Designing an antibody Fv against a Christensenella DUF2007 protein

The target is a DUF2007 domain-containing protein from Christensenella, possibly just one domain of it.

Target sequence: MIPCRRQEILKTPSVQKFSEVKNFLASKQILCDYSIDYRCHTGKCGEMRHLYVRDADYTRACEALRVILGAG

Starting antibody Fv: VH: QVQLVQSGAEVKKPGASVKLSCKASGYTFTNYGIHWVRQAPGQSLEWLGWIKIGYEITQYSQKFQDRVTITRDTSARTSYMELSSLRSGDTAVYFCARATVRTPPRPFDYWGKGTLVTVSS VL: DIQMTQSPDSLAVSLGERATINCKSSQSLLSYYYKKNYLAWYQQKPGQPPKVLIYWASNRFSGVPDRFSASGSGTDFTLTISSLQAADVAVYYCHQYLLIRLTFGQGTKVEIK

The site spans a strand and loop around Ile9 to Pro13, a helix from Tyr58 to Leu69, and the tail ending at Gly72. Numbering is sequential along each chain. Antibody residues are marked heavy-chain or light-chain, and all others belong to the target. Each design is compared with the parent sequence, the best so far. All structures and effects are computed predictions about the interface, not measurements.

1. Q: What do heavy-chain T100P and light-chain I100M do?

A: The predicted effect is negative, and the parent stays. Heavy-chain Thr100 makes a backbone hydrogen bond with Gly72, whereas proline only grazes the tail. Light-chain Ile100 packs against Ile9, Tyr58, Cys62 and Leu65, of which methionine keeps only Cys62. Either loss could matter.

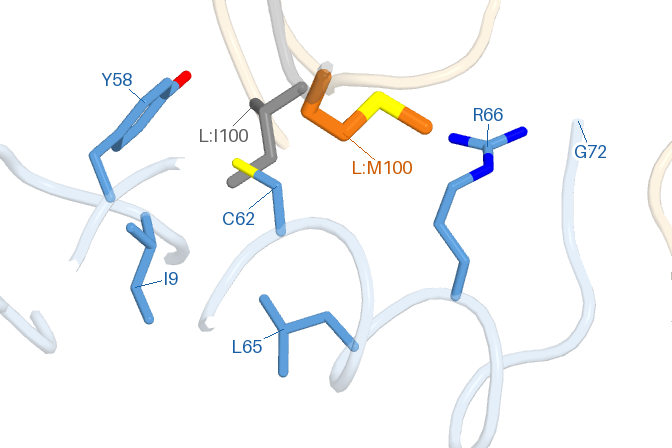
Light-chain I100M near Ile9, Cys62 and Leu65, with the old side chain gray, the new one orange and target residues blue. Here and below, any dashes link polar atoms that lie close in one sampled model; a bond that most other predictions lack is treated as absent in the text.

2. Q: How does heavy-chain K52E fare with light-chain Y33V and I100M?

A: This design is expected to be a stronger binder and becomes the parent. Heavy-chain Glu52 gives up lysine's hydrogen bond to the Leu69 backbone, and light-chain Val33 retains only Glu63 from tyrosine's helix contacts. Light-chain Met100 now lies against Cys62, Leu65 and Arg66, while the heavy-chain Tyr55 backbone gains a bond to Thr12. No substitution can be credited alone.

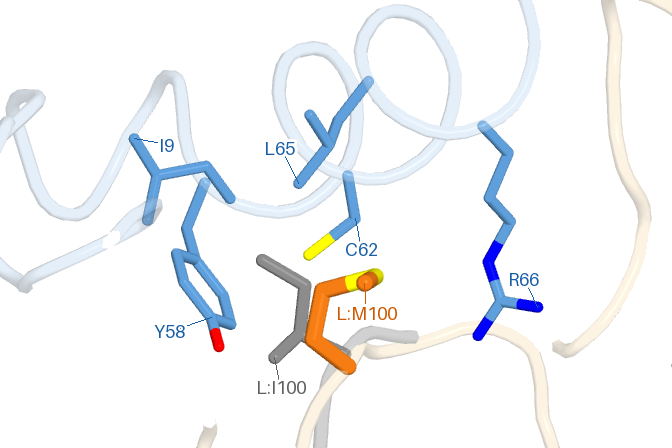
Light-chain I100M beside Cys62, Leu65 and Arg66.

3. Q: What follows from heavy-chain T103K with light-chain S31G and V33Y?

A: The predicted effect is positive, and all three carry forward. Heavy-chain Lys103 touches Val67 and Gly70, where threonine met Arg66. The restored light-chain Tyr33 spreads across Lys28, Arg60, Glu63, Ala64 and Val67. Light-chain Gly31 forfeits serine's hydrogen bond to Glu63, but light-chain Tyr33, Tyr34 and Tyr38 gain bonds to it, suggesting a better-seated loop.

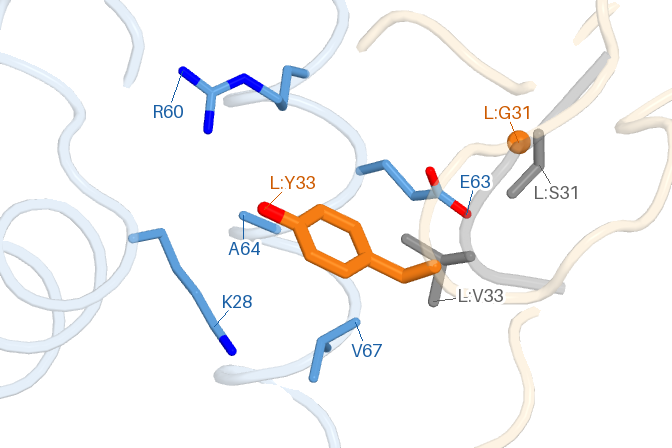
Light-chain V33Y and S31G near Lys28, Arg60, Glu63 and Val67.

4. Q: What happens with light-chain G31T and L98R?

A: The design is less likely to bind, by the model, and is set aside. Light-chain Arg98 trades leucine's packing on Thr59 for a salt bridge with Glu63. Light-chain Thr31, like glycine, hardly reaches Glu63, and light-chain Gln27 loses its hydrogen bond to Thr59. A new charge pair does not guarantee a gain.

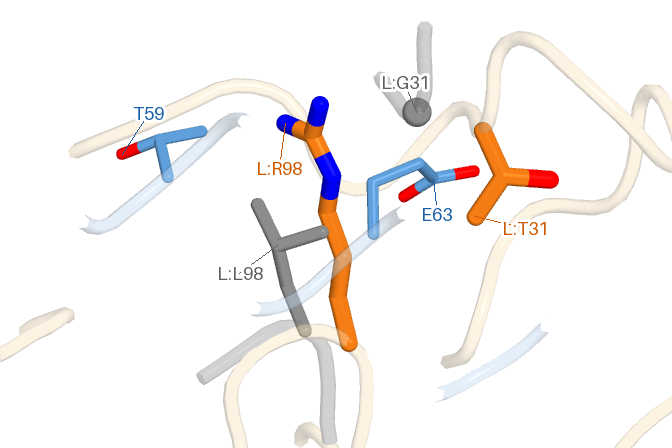
Light-chain L98R and G31T near Thr59 and Glu63.

5. Q: What does heavy-chain V101G do alone?

A: Predicted binding strengthens, giving a new parent. Valine's backbone bond with Gly70 disappears, and glycine only brushes the tail. However, heavy-chain His35 now hydrogen-bonds to the Ala71 backbone and heavy-chain Trp50 packs against Gly72. Removing the branched side chain may let the tail settle between the loops.

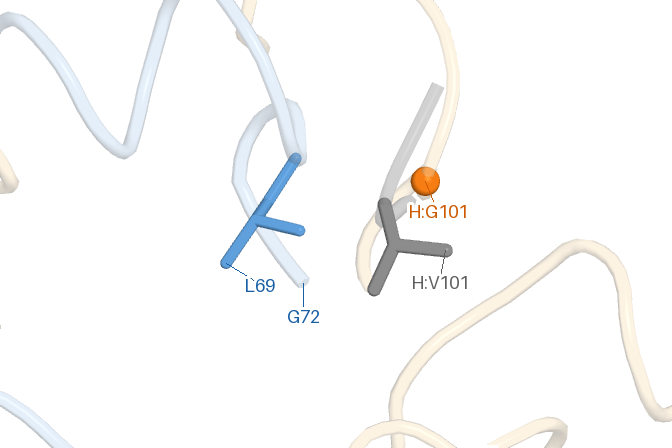
Heavy-chain V101G near Leu69 and Gly72.

6. Q: How do heavy-chain T100P and R102K fare?

A: The model makes this design more likely to bind, and both substitutions are kept. Heavy-chain Pro100 preserves threonine's backbone bonds with Ala71 and Gly72, and heavy-chain Gly33 gains one with Gly72. Heavy-chain Lys102 is as peripheral as arginine was. Unlike in design 1, proline adjoins a glycine, which may help accommodate its rigid ring.

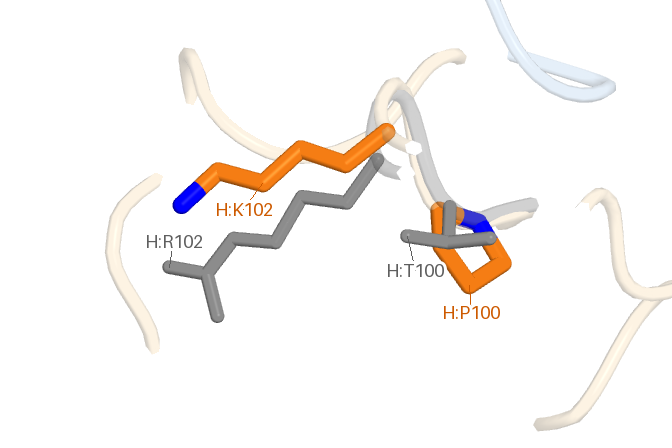
Heavy-chain T100P and R102K, with no target residue close enough to draw.

7. Q: What is the effect of light-chain L102Q?

A: Predicted binding is essentially unchanged, so the parent stays. Leucine scarcely meets Arg66, and glutamine merely skims Arg66 and Ala71. With so little contact, this position seems to tolerate either polarity.

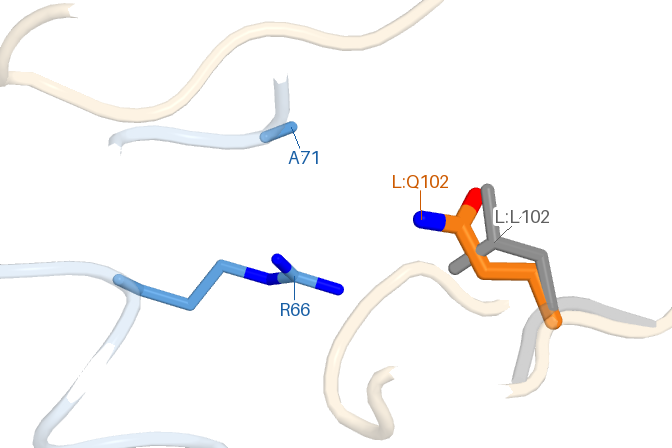
Light-chain L102Q near Arg66 and Ala71.

8. Q: What comes of heavy-chain E52R with light-chain Y38A and L98F?

A: A much weaker binder is expected, and the parent stands. Light-chain Ala38 loses tyrosine's hydrogen bond to Glu63 and its packing against Glu63 and Arg66, a plausible cost. Light-chain Phe98 matches leucine's contacts. Heavy-chain Arg52 bonds to the Leu69 and Gly72 backbones, unlike glutamate, but heavy-chain Trp50 loses its Gly72 bond.

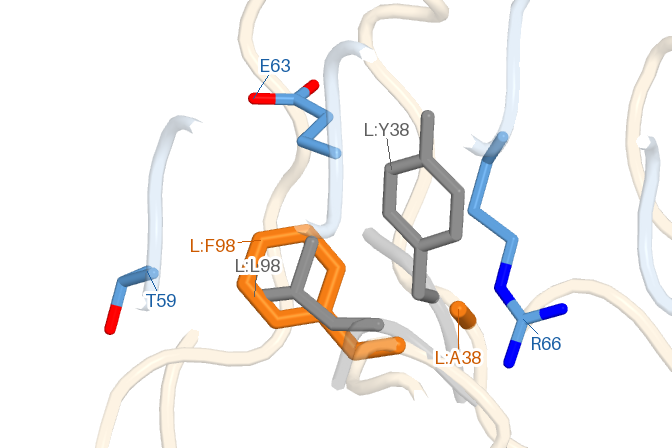
Light-chain L98F and Y38A near Thr59, Glu63 and Arg66.

9. Q: What about light-chain G31S, Y33D and Y97F?

A: The predicted effect is strongly negative, so none is kept. Light-chain Asp33 replaces tyrosine's broad helix coverage with packing on Val67 alone and puts a negative charge near Glu63, probably repelling it. Light-chain Phe97 retains the backbone bond to Arg66, and light-chain Ser31, like glycine, makes little contact.

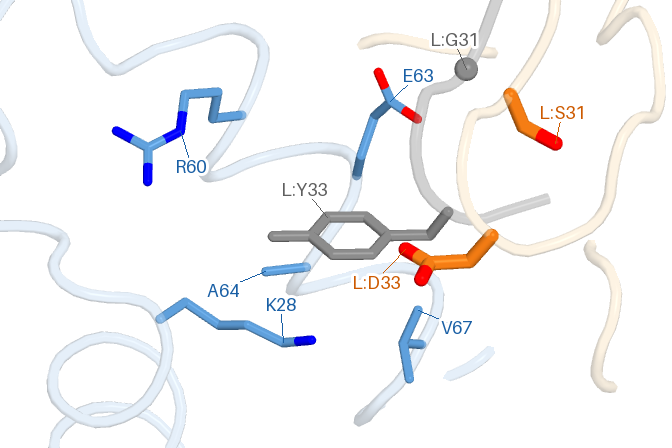
Light-chain Y33D and G31S near Lys28, Glu63 and Val67.

10. Q: How do heavy-chain I51Y and E52D combine with light-chain M100W?

A: By the model, binding is far less likely, and the parent remains. Light-chain Trp100 adds Leu10 and Leu69 to methionine's contacts. Heavy-chain Asp52 gains contact with Leu69 and Gly70, while heavy-chain Tyr51 loses isoleucine's faint touch on Gly72. Heavy-chain Gly33 and His35 lose their bonds to the tail, so the added bulk may displace it.

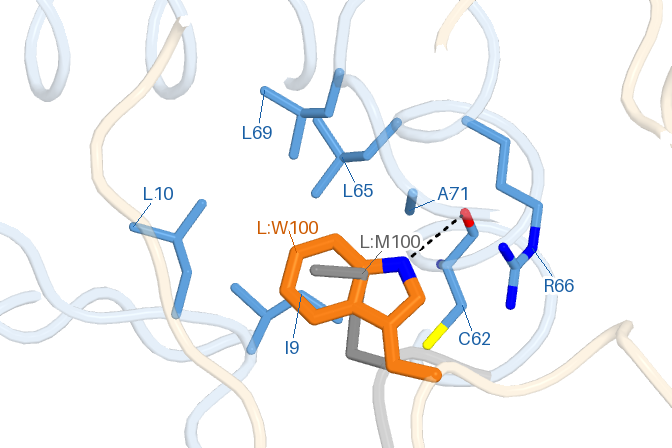
Light-chain M100W among Ile9, Leu10, Cys62, Leu65 and Leu69.

11. Q: What do heavy-chain Y55W and light-chain Y97M do?

A: Predicted binding drops sharply, and neither is kept. Their backbone bonds persist, to Thr12 and Arg66 respectively, and heavy-chain Trp55 exchanges Ser14 packing for Gln16. These small changes explain little, though heavy-chain Gly33, His35 and Trp50 lose their bonds to the tail.

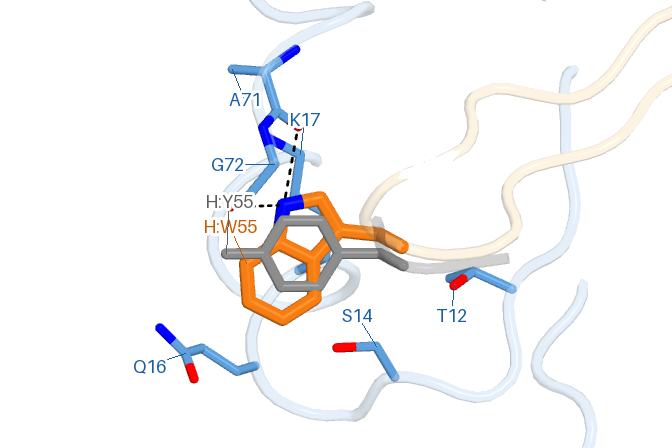
Heavy-chain Y55W near Thr12, Ser14, Gln16 and Lys17.

12. Q: How does heavy-chain E52D fare with light-chain Y38M and L98Y?

A: The design is expected to bind much more weakly and is dropped. Light-chain Met38, lacking tyrosine's ring and hydroxyl, loses hold of Glu63 and Arg66. Light-chain Tyr98 adds a hydrogen bond to Glu63, apparently without compensating. Heavy-chain Asp52, like glutamate, stays marginal.

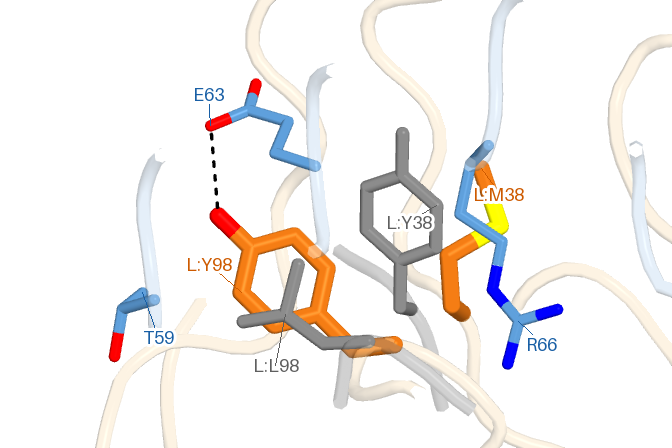
Light-chain L98Y and Y38M near Thr59, Glu63 and Arg66.

13. Q: What does light-chain G31S do alone?

A: The predicted effect is large and negative, leaving the parent in place. Neither residue does more than graze Glu63, so local contacts offer no explanation. Glycine may permit a loop shape that serine and threonine disfavor. This substitution could also account for much of the loss in design 9.

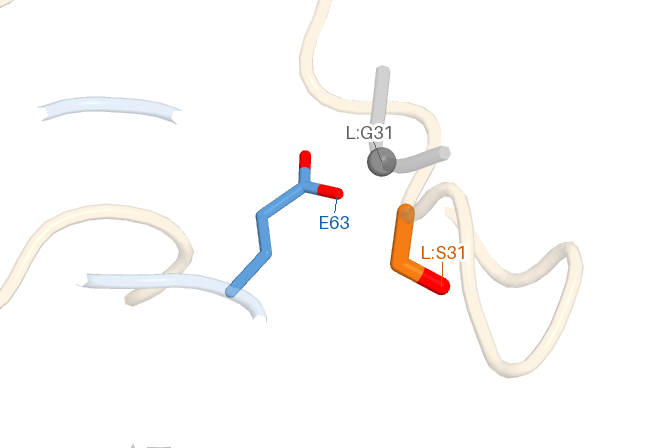
Light-chain G31S near Glu63.

14. Q: What follows from heavy-chain P100V with light-chain Y38W and L99G?

A: This design is far less likely to bind, by the model, and is not kept. Heavy-chain Val100 loses proline's backbone bonds with Ala71 and Gly72. Light-chain Gly99 keeps the backbone bond to Arg66 but sheds leucine's packing on Tyr58, Thr59 and Cys62. Light-chain Trp38 reproduces tyrosine's contacts, making the other substitutions likelier causes.

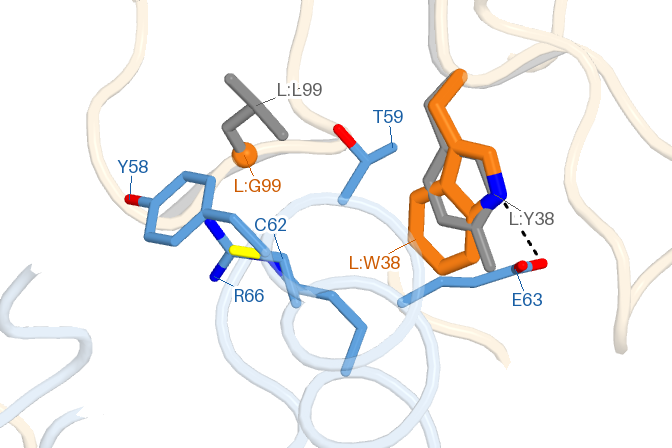
Light-chain L99G and Y38W near Tyr58, Thr59, Cys62, Glu63 and Arg66.

15. Q: What is the effect of heavy-chain K103T?

A: A weaker binder is predicted, so lysine stays. Both residues only skim Val67, yet with threonine, heavy-chain Gly33, His35 and Trp50 lose their bonds to the tail. Lysine may help indirectly by shaping its loop.

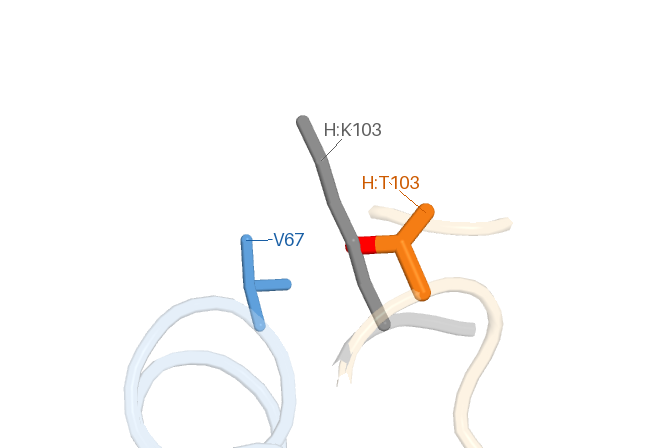
Heavy-chain K103T near Val67.

Design 6 is the best overall, with a confidently modelled interface and far stronger predicted binding than the start. It carries heavy-chain K52E, T100P, V101G, R102K and T103K, plus light-chain S31G and I100M.

Final sequence: VH: QVQLVQSGAEVKKPGASVKLSCKASGYTFTNYGIHWVRQAPGQSLEWLGWIEIGYEITQYSQKFQDRVTITRDTSARTSYMELSSLRSGDTAVYFCARAPGKKPPRPFDYWGKGTLVTVSS VL: DIQMTQSPDSLAVSLGERATINCKSSQSLLGYYYKKNYLAWYQQKPGQPPKVLIYWASNRFSGVPDRFSASGSGTDFTLTISSLQAADVAVYYCHQYLLMRLTFGQGTKVEIK

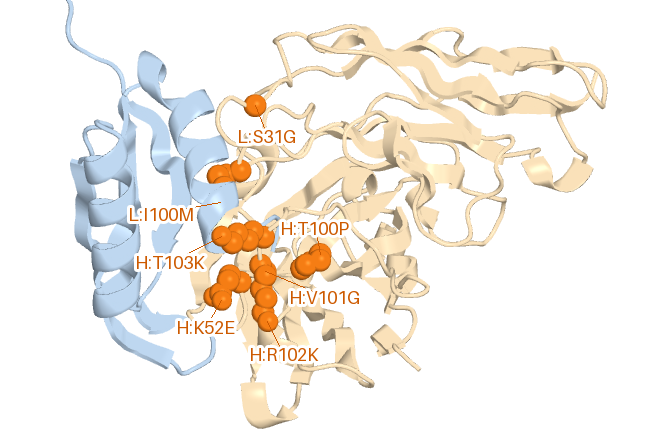
The final complex, with the target pale blue, the antibody pale orange and side chains that differ from the start as orange spheres.

What does this target want from a binder? Along the helix, the predictions favor aromatic side chains at light-chain positions 33 and 38, hydrogen bonds to Glu63, and nonpolar packing from light-chain Leu99 and Met100 around Cys62. At the strand and adjoining loop, the best model relies on heavy-chain Tyr55 through Gln59, with Ile57 supplying hydrophobic contact and Thr58 pairing backbones with Lys11.

At the tail, the predictions favor hydrogen bonds to the Ala71 and Gly72 backbone from heavy-chain Gly33, His35, Trp50 and Pro100. Single substitutions support glycine at light-chain 31 and heavy-chain 101, and lysine at heavy-chain 103, despite their slight direct contact.

The predictions argue against serine at light-chain 31. Less certainly, because these came with other substitutions, they disfavor an acid beside Glu63, removal of the light-chain 38 ring or light-chain 99 side chain, and added bulk that gains contacts while loosening the tail.